Interviewer: How can a nanobody grip a surface that mixes greasy side chains, charged groups and backbone that needs hydrogen-bond partners? That is the problem posed by this site on the thiamine biosynthesis protein ThiS, from Pseudomonadota.

The target is: MITLTLNGEELQLEDNTNIVQLLQKLNLENKRLAVEINQQIVSRSDFNHHILQNQDKVEIVQAIGGGCNNQKY

The starting nanobody is: QVQLQESGGGLVQTGGSLRLSCKASGRTSSIQSVAWSRQAPGKQREFVASISWDGDNTYYSGSVKGRFTVSRDNAKETVYLQMNDLKPEDSAVYYCAALAPSGSGTLSRFPFYWGRGTQVTVSS

Predicted structure:
């Protein structure tokens, strides 16, 4: 078991959990989102290879305003 | 804001069943998923199960798969955790959490909106 901080809250997960599996557990798979681990963005192409480690600080962030809206954001 | 209220906890014998409820109120249209977690004395909070807000997708931890079922009542904005074949190691405070985006601009976090928890105690 590992313990990580997810968006400011501690959560215990099984060993060898990758980022895809974390998103599946949270039912956030297939959302337009970014993942930071220890303040570093992880590329989506690396999600299935990146194994979460004990004491990782994970932030999940959803992109808002990225649809057909061409505002200055 | 989203507010959550758990209910349905109690004392049950090994092999018994309980159904927990998690009623959501407030800005429930923003909810993407609901997760159940639990915390036993002296242990860290662990993931139990989750369900998408539309009810179509569920996920279970290995320790509860096959015994627990998460479901949603479309009309009542309530998520249930049906717990069957309960064991003493299932004793814990059970929490529900809603995962909903908060904030404005181009990026927003998915904060967890936690309930206060409901105690489940399984006697041998």
């Amino acid at each position: 078991m590992i313990t990580l901080t997810l968006n400011g809250e501690e959560l215990q997960l099984e060993d060898n959990t990758n980022i895809v599996q974390l998103l599946q557990k949270l039912n956030l798979e297939n959302k337009r989102l970014a993942v930071e681990i220890n303040q570093q963005i992880v590329s989506r192409s690396d999600f299935n290879h990146h194994i979460l480690q004990n004491q990782d600080k994970v932030e999940i962030v959803q992109a808002i305003g990225g649809g057909c809206n061409n505002q200055k954001y | 804001q989203v507010q959550l209220q758990e209910s349905g906890g109690g004392l049950v014998q090994t092999g018994g069943s309980l159904r927990l409820s998690c009623k959501a109120s407030g800005r429930t249209s923003s909810i993407q998923s609901v997760a159940w977690s639990r915390q036993a004395p002296g242990k860290q909070r662990e993931f139990v199960a989750s369900i998408s807000w539309d009810g179509d997708n569920t996920y279970y931890s290995g320790s509860v798969k096959g015994r627990f079922t998460v479901s949603r009542d479309n009309a009542k904005e309530t998520v249930y955790l049906q717990m069957n074949d309960l064991k003493p190691e299932d004793s814990a405070v059970y929490y529900c959490a809603a995962l909903a985006p908060s904030g404005s601009g181009t990026l927003s976090r998915f904060p967890f909106y936690w309930g206060r928890g409901t105690q489940v105690t399984v006697s041998s």

Designer: Every structure and binding effect here comes from computation, not experiment. Numbering runs sequentially along each chain, without an antibody scheme. Initially, the binder's CDR3 pairs with the backbone of target I60, Q62 and I64, while CDR1 and CDR2 meet a helix end and loop at target Q24 to N27. Each design modifies the incumbent, the best so far.

Interviewer: How do S50G, L107F and P111L look for binding?

Designer: Unremarkable, with predicted binding about unchanged. Glycine removes the CDR2 hydroxyl near target K25 and N27, and phenylalanine enlarges a CDR3 side chain resting on target V61 and A63. No reliable pose explains the tolerance, and the starting design stays.

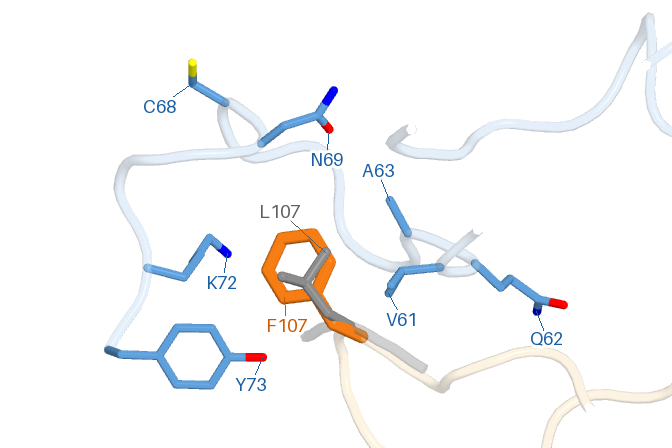
L107F near target V61, A63 and Y73, with the old side chain gray, the new one orange and target residues blue. Throughout, dashed lines are the polar contacts of just the one model drawn; only those that persist from model to model count as bonds in the text.

Interviewer: Are S33N, S50N and R109L together enhancing, neutral or detrimental?

Designer: Detrimental, in the prediction. Both serines hydrogen-bond around the target's helix end, and binder R109 forms a salt bridge with target E59. The new geometry is uncertain, but leucine cannot supply that charge.

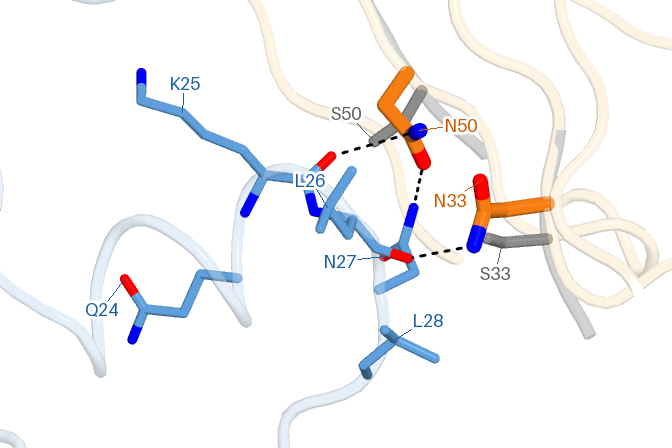
S50N and S33N beside target Q24 to L28.

Interviewer: Does the design with I51P and R109Y enhance binding?

Designer: No, it reduces predicted binding. Tyrosine gives up the charge facing target E59, and proline may distort CDR2 where isoleucine only grazes target N27. Without a dependable pose, both explanations are inferences.

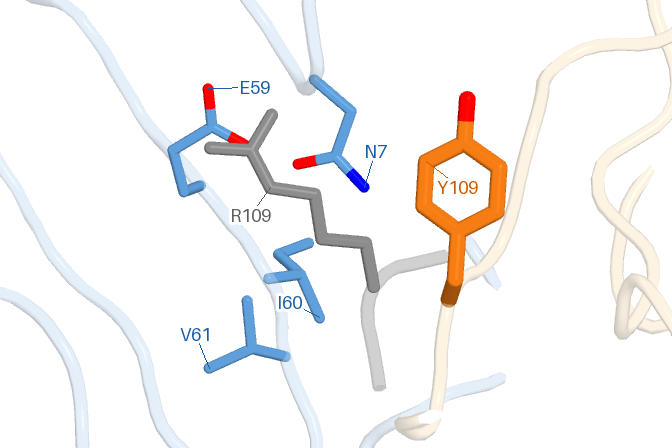
R109Y near target N7, E59, I60 and V61.

Interviewer: Do P101S and L107P weaken binding?

Designer: No, modelled binding looks unaffected, and the incumbent stays. Binder P101 lies against target Q62, and binder L107 against target V61 and A63. Neither seems essential, though their replacements cannot be placed reliably.

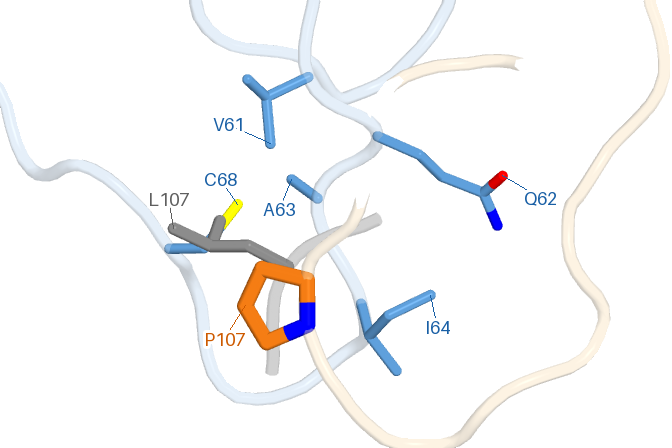
L107P beside target V61 to I64.

Interviewer: Would S50D, S108Y and F112L make the nanobody bind any differently?

Designer: Yes, more weakly, by prediction. Aspartate cannot donate serine's hydrogen bond to the target K25 backbone, and leucine may cover target L6 and L26 less well. Tyrosine adds bulk where CDR3 pairs with target Q62. The pose is unresolved.

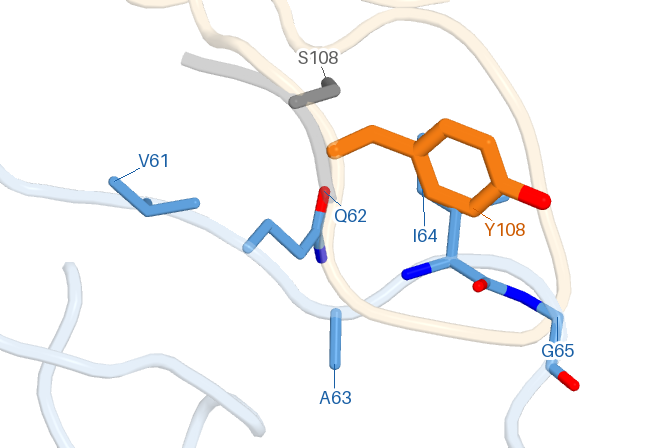
S108Y near target V61 to G65, with the variant laid onto the earlier pose.

Interviewer: Is the design with T106R, S108Q and F110L better, worse or the same?

Designer: Better, as computed, and it becomes the incumbent. All three CDR3 positions keep their backbone hydrogen bonds, and leucine still touches target L28, I60 and Q62. The longer binder Q108 now reaches target I64, while binder Q32 gains a hydrogen bond to target Q62. No single mutation can take the credit.

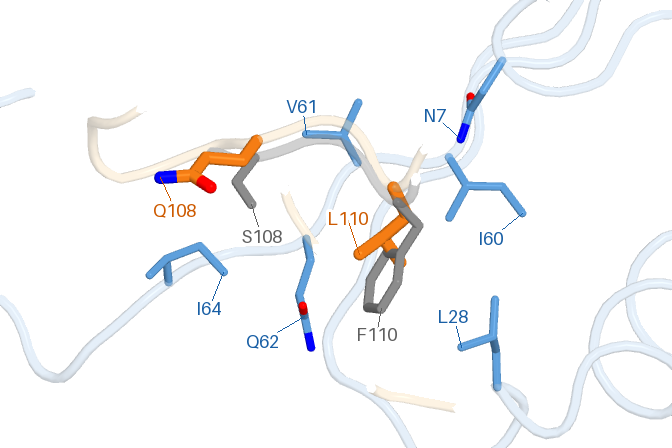
F110L and S108Q with target N7, L28, I60, Q62 and I64.

Interviewer: How do N57T and L107E look?

Designer: Predicted binding is about level, so neither is kept. Binder position 57 still only brushes target N27. Glutamate retains contact with target V61, perhaps through its methylenes, but loses target A63, and binder L110 loses its packing against target I60.

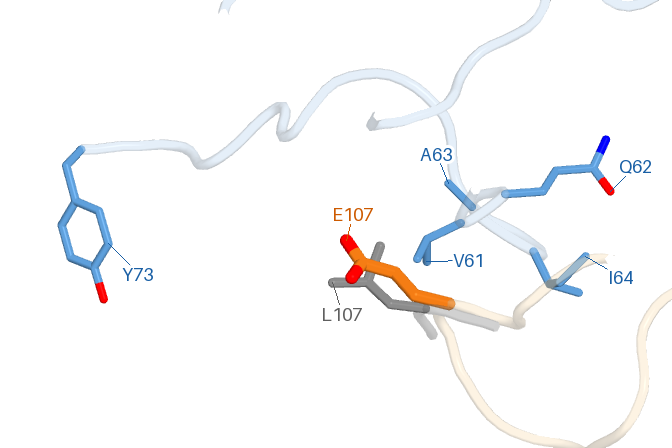
L107E near target V61, A63 and Y73.

Interviewer: How would you classify S33F with L110V?

Designer: Detrimental to predicted affinity. Phenylalanine cannot copy serine's hydrogen bond to the target L26 backbone, and valine may fall short of target L28 and I60. No trustworthy pose separates these possibilities.

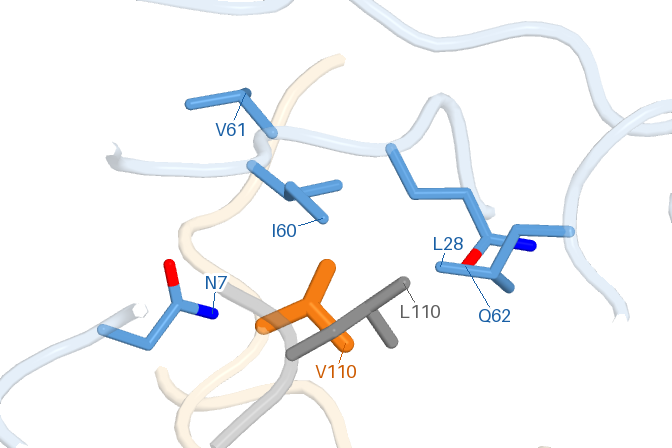
L110V among target N7, L28, I60 and Q62.

Interviewer: Do R106A, R109H and L110W enhance binding?

Designer: No, they reduce it in the model. Mostly neutral histidine is probably a poorer partner for target E59, and tryptophan may crowd target L28 and I60, although the arrangement is uncertain.

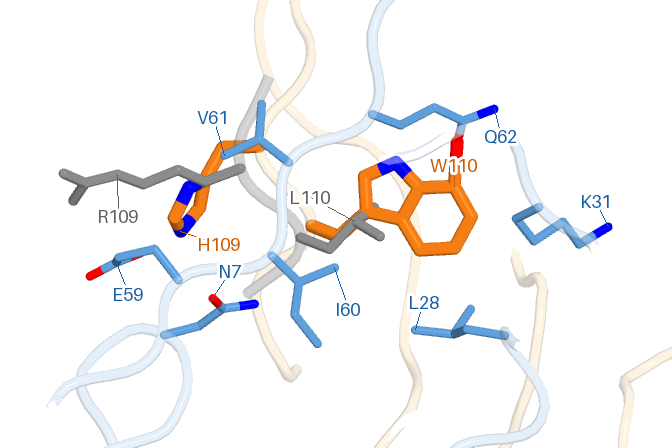
L110W and R109H near target L28, E59 and I60.

Interviewer: Do S50W, Q108D and L110I weaken binding?

Designer: Yes, the predicted loss is large, with no settled pose. Tryptophan puts a bulky ring where serine bonds to target K25 and N27. Aspartate shortens and charges the side chain against target I64, and isoleucine branches close to the backbone that pairs with target I60.

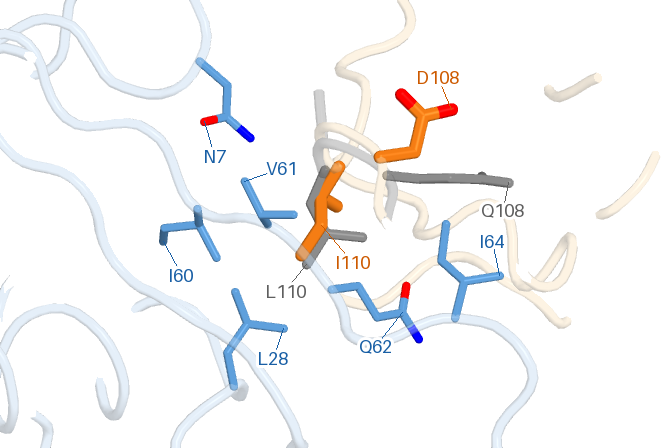
L110I and Q108D with target L28, I60, Q62 and I64.

Interviewer: Would N57S, P101K and L110P change binding?

Designer: Yes, it is expected to weaken. Proline lacks the amide hydrogen that binder L110 can offer in its backbone bonding to target N7 and I60, and lysine brings charge near greasy target I64. Either could hurt, but the pose is unclear.

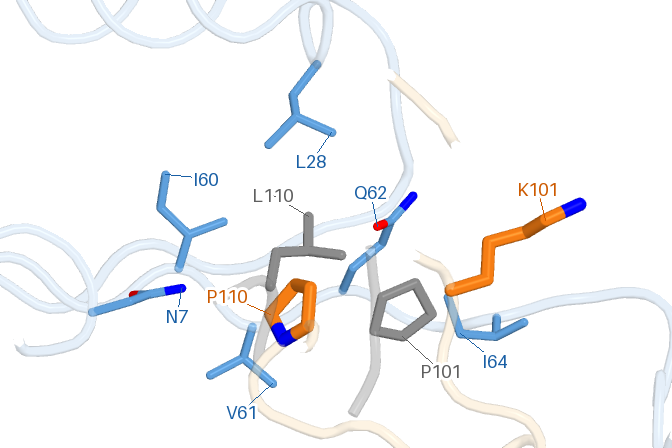
L110P and P101K near target N7, I60 and I64.

Interviewer: Is S29F with N57G better than the incumbent, worse or the same?

Designer: Better by prediction, and both carry forward. Direct contacts don't explain it, since binder position 29 has no steady partner and 57 only grazes target N27. Salt bridges appear elsewhere, from binder R45 to target E9 and binder D54 to target K31, perhaps through loop adjustments.

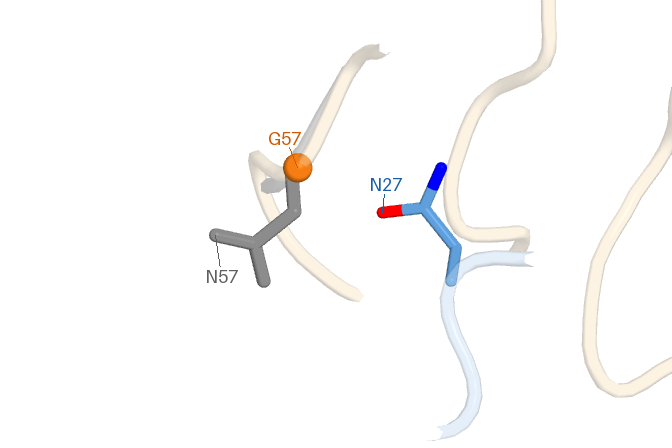
N57G beside target N27.

Interviewer: How do S33D, S50G and L110N look for binding?

Designer: Very poor; computed binding deteriorates sharply. Both binder hydroxyls facing the target's helix end disappear, and a polar amide replaces leucine beside target L28 and I60. Burying it could be costly, though its placement is unreliable.

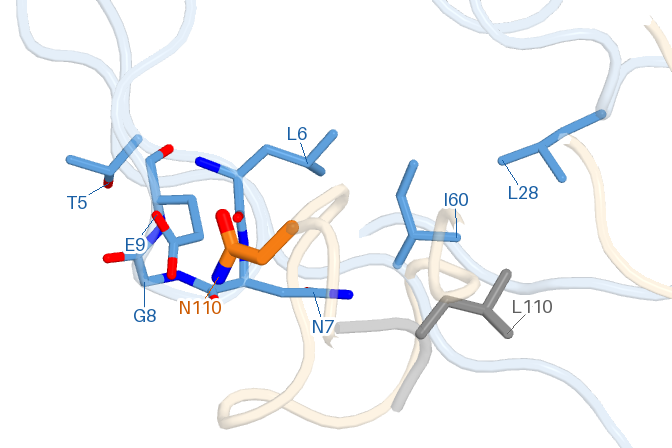
L110N near target N7, L28 and I60, with the variant laid onto the earlier pose.

Interviewer: Is S33A with P101F enhancing, neutral or detrimental?

Designer: Detrimental, as modelled. Alanine loses the hydrogen bond to the target L26 backbone, and phenylalanine trades proline's contact with target I64 for target Q62. Binder Q32 and L110 both lose contact with that glutamine, so the ring may displace more than it adds here.

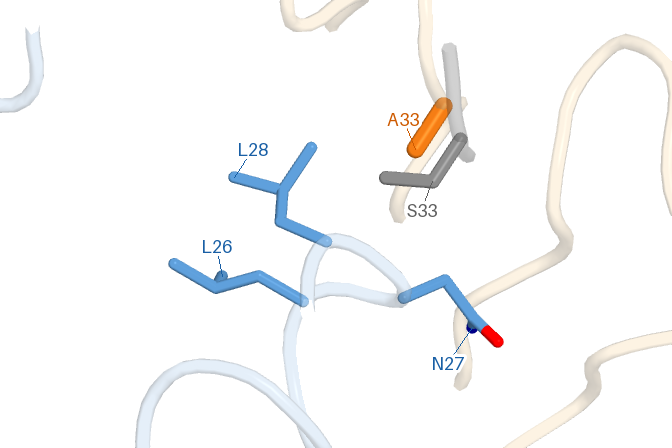
S33A beside target L26, N27 and L28.

Interviewer: Does the design with S50P, Y59S and L110I enhance binding?

Designer: No, it reduces predicted binding. Proline has no hydroxyl for target K25 and N27, and serine is probably too small to replace tyrosine against target Q24 and K25. Isoleucine reshapes the side chain beside target L28 and I60. With the pose in doubt, none can be singled out.

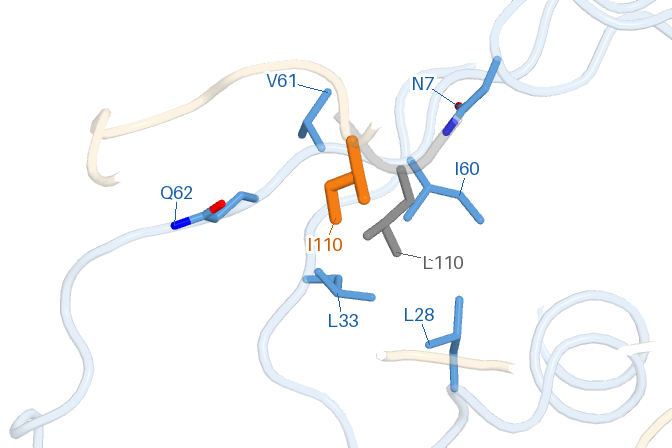
L110I near target N7, L28, I60 and Q62.

Interviewer: Do S33A, P101F and P111T weaken binding?

Designer: No, they greatly strengthen predicted binding, making this design the incumbent. Binder F101 now lies across target I60, V61 and Q62, and binder R109 adds contact with target V61, although some contacts go, including binder R45's salt bridge. Only P111T separates this from the earlier design with S33A and P101F, so it makes the difference in this background. Threonine has no steady target contact; removing proline may let CDR3 seat the ring better.

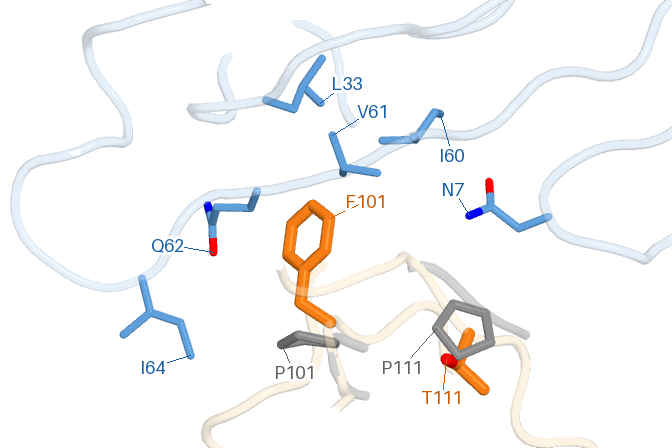
P101F and P111T with target N7, I60, V61 and Q62.

Interviewer: Would S52P, Y59G and R106K leave binding any different?

Designer: Yes, far weaker, in the prediction. Proline still meets target N27, and lysine keeps the backbone bond to target I64. Glycine, however, loses most of tyrosine's packing against target Q24 and K25, a plausible cause, though no design isolates it.

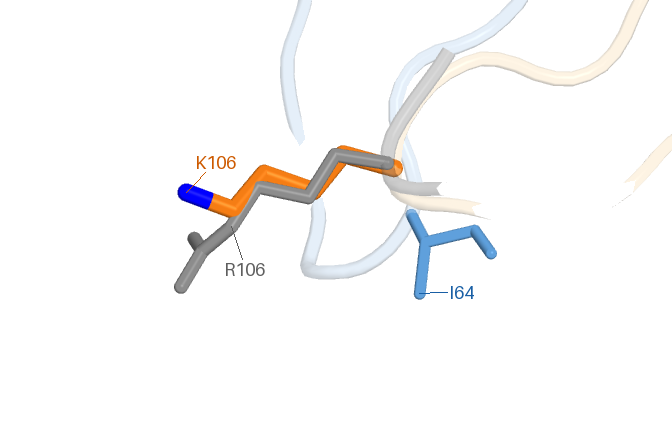
R106K beside target I64.

Interviewer: Is S50G with G57N better, worse or the same?

Designer: Far worse, as computed. Glycine loses the hydrogen bonds to target K25 and N27, and the pose shifts. Asparagine finds target Q24 and K25, but binder F47 moves from target K25 to L11, and binder D54 loses target K31. The new contacts apparently fail to compensate.

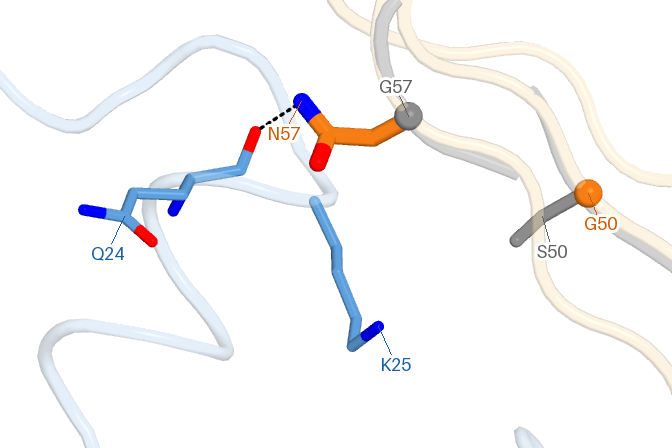
S50G and G57N near target Q24 and K25, with the old binder laid onto the new pose.

Interviewer: How do F101D, R109G and L110I look for binding?

Designer: Very poor; predicted binding falls steeply. Aspartate replaces the ring over target I60 and V61 with a charge, and glycine cannot bridge to target E59. Isoleucine may also fit poorly, but there is no reliable pose to judge from.

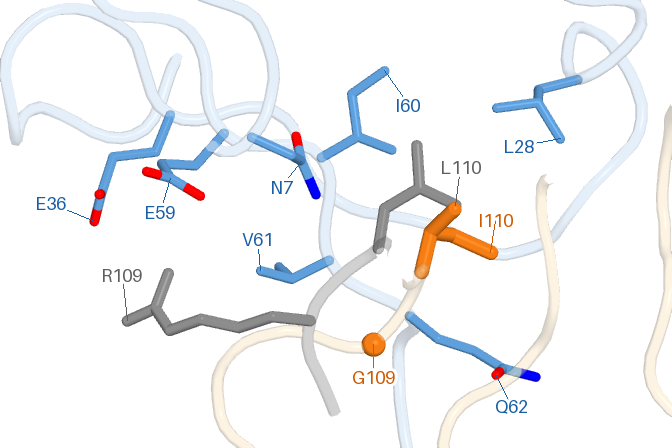
L110I and R109G near target L28, E59, I60 and V61.

Interviewer: Which design is best overall?

Designer: The one carrying S29F, S33A, N57G, P101F, T106R, S108Q, F110L and P111T. It is predicted to bind far better than the start, with a confidently modelled interface.

Its sequence is: QVQLQESGGGLVQTGGSLRLSCKASGRTFSIQAVAWSRQAPGKQREFVASISWDGDGTYYSGSVKGRFTVSRDNAKETVYLQMNDLKPEDSAVYYCAALAFSGSGRLQRLTFYWGRGTQVTVSS

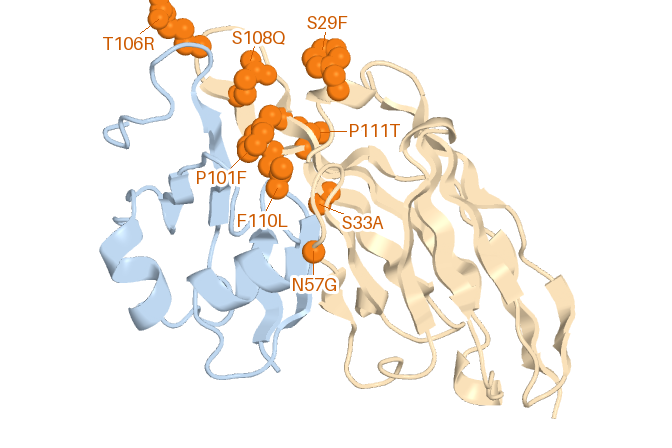
The final complex, with the target pale blue, the binder pale orange and side chains that differ from the start as orange spheres.

Interviewer: What does this target want from a binder?

Designer: The predictions favor a CDR3 whose backbone at 106, 108 and 110 pairs with target I64, Q62 and I60. They favor arginine at binder 109 for target E59, leucine at 110, and phenylalanine at 101 provided threonine replaces proline at 111. Binder 107 is comparatively forgiving. In CDR2, they favor a small hydrogen-bonding serine at 50, an acid at 54 for target K31, and tyrosine at 59 against the helix.

They argue against removing binder R109's charge or Y59's ring, adding bulk or charge at 50, and placing proline, polar, very large or beta-branched residues at 110. Those cautions come from combined mutations, so each remains an inference.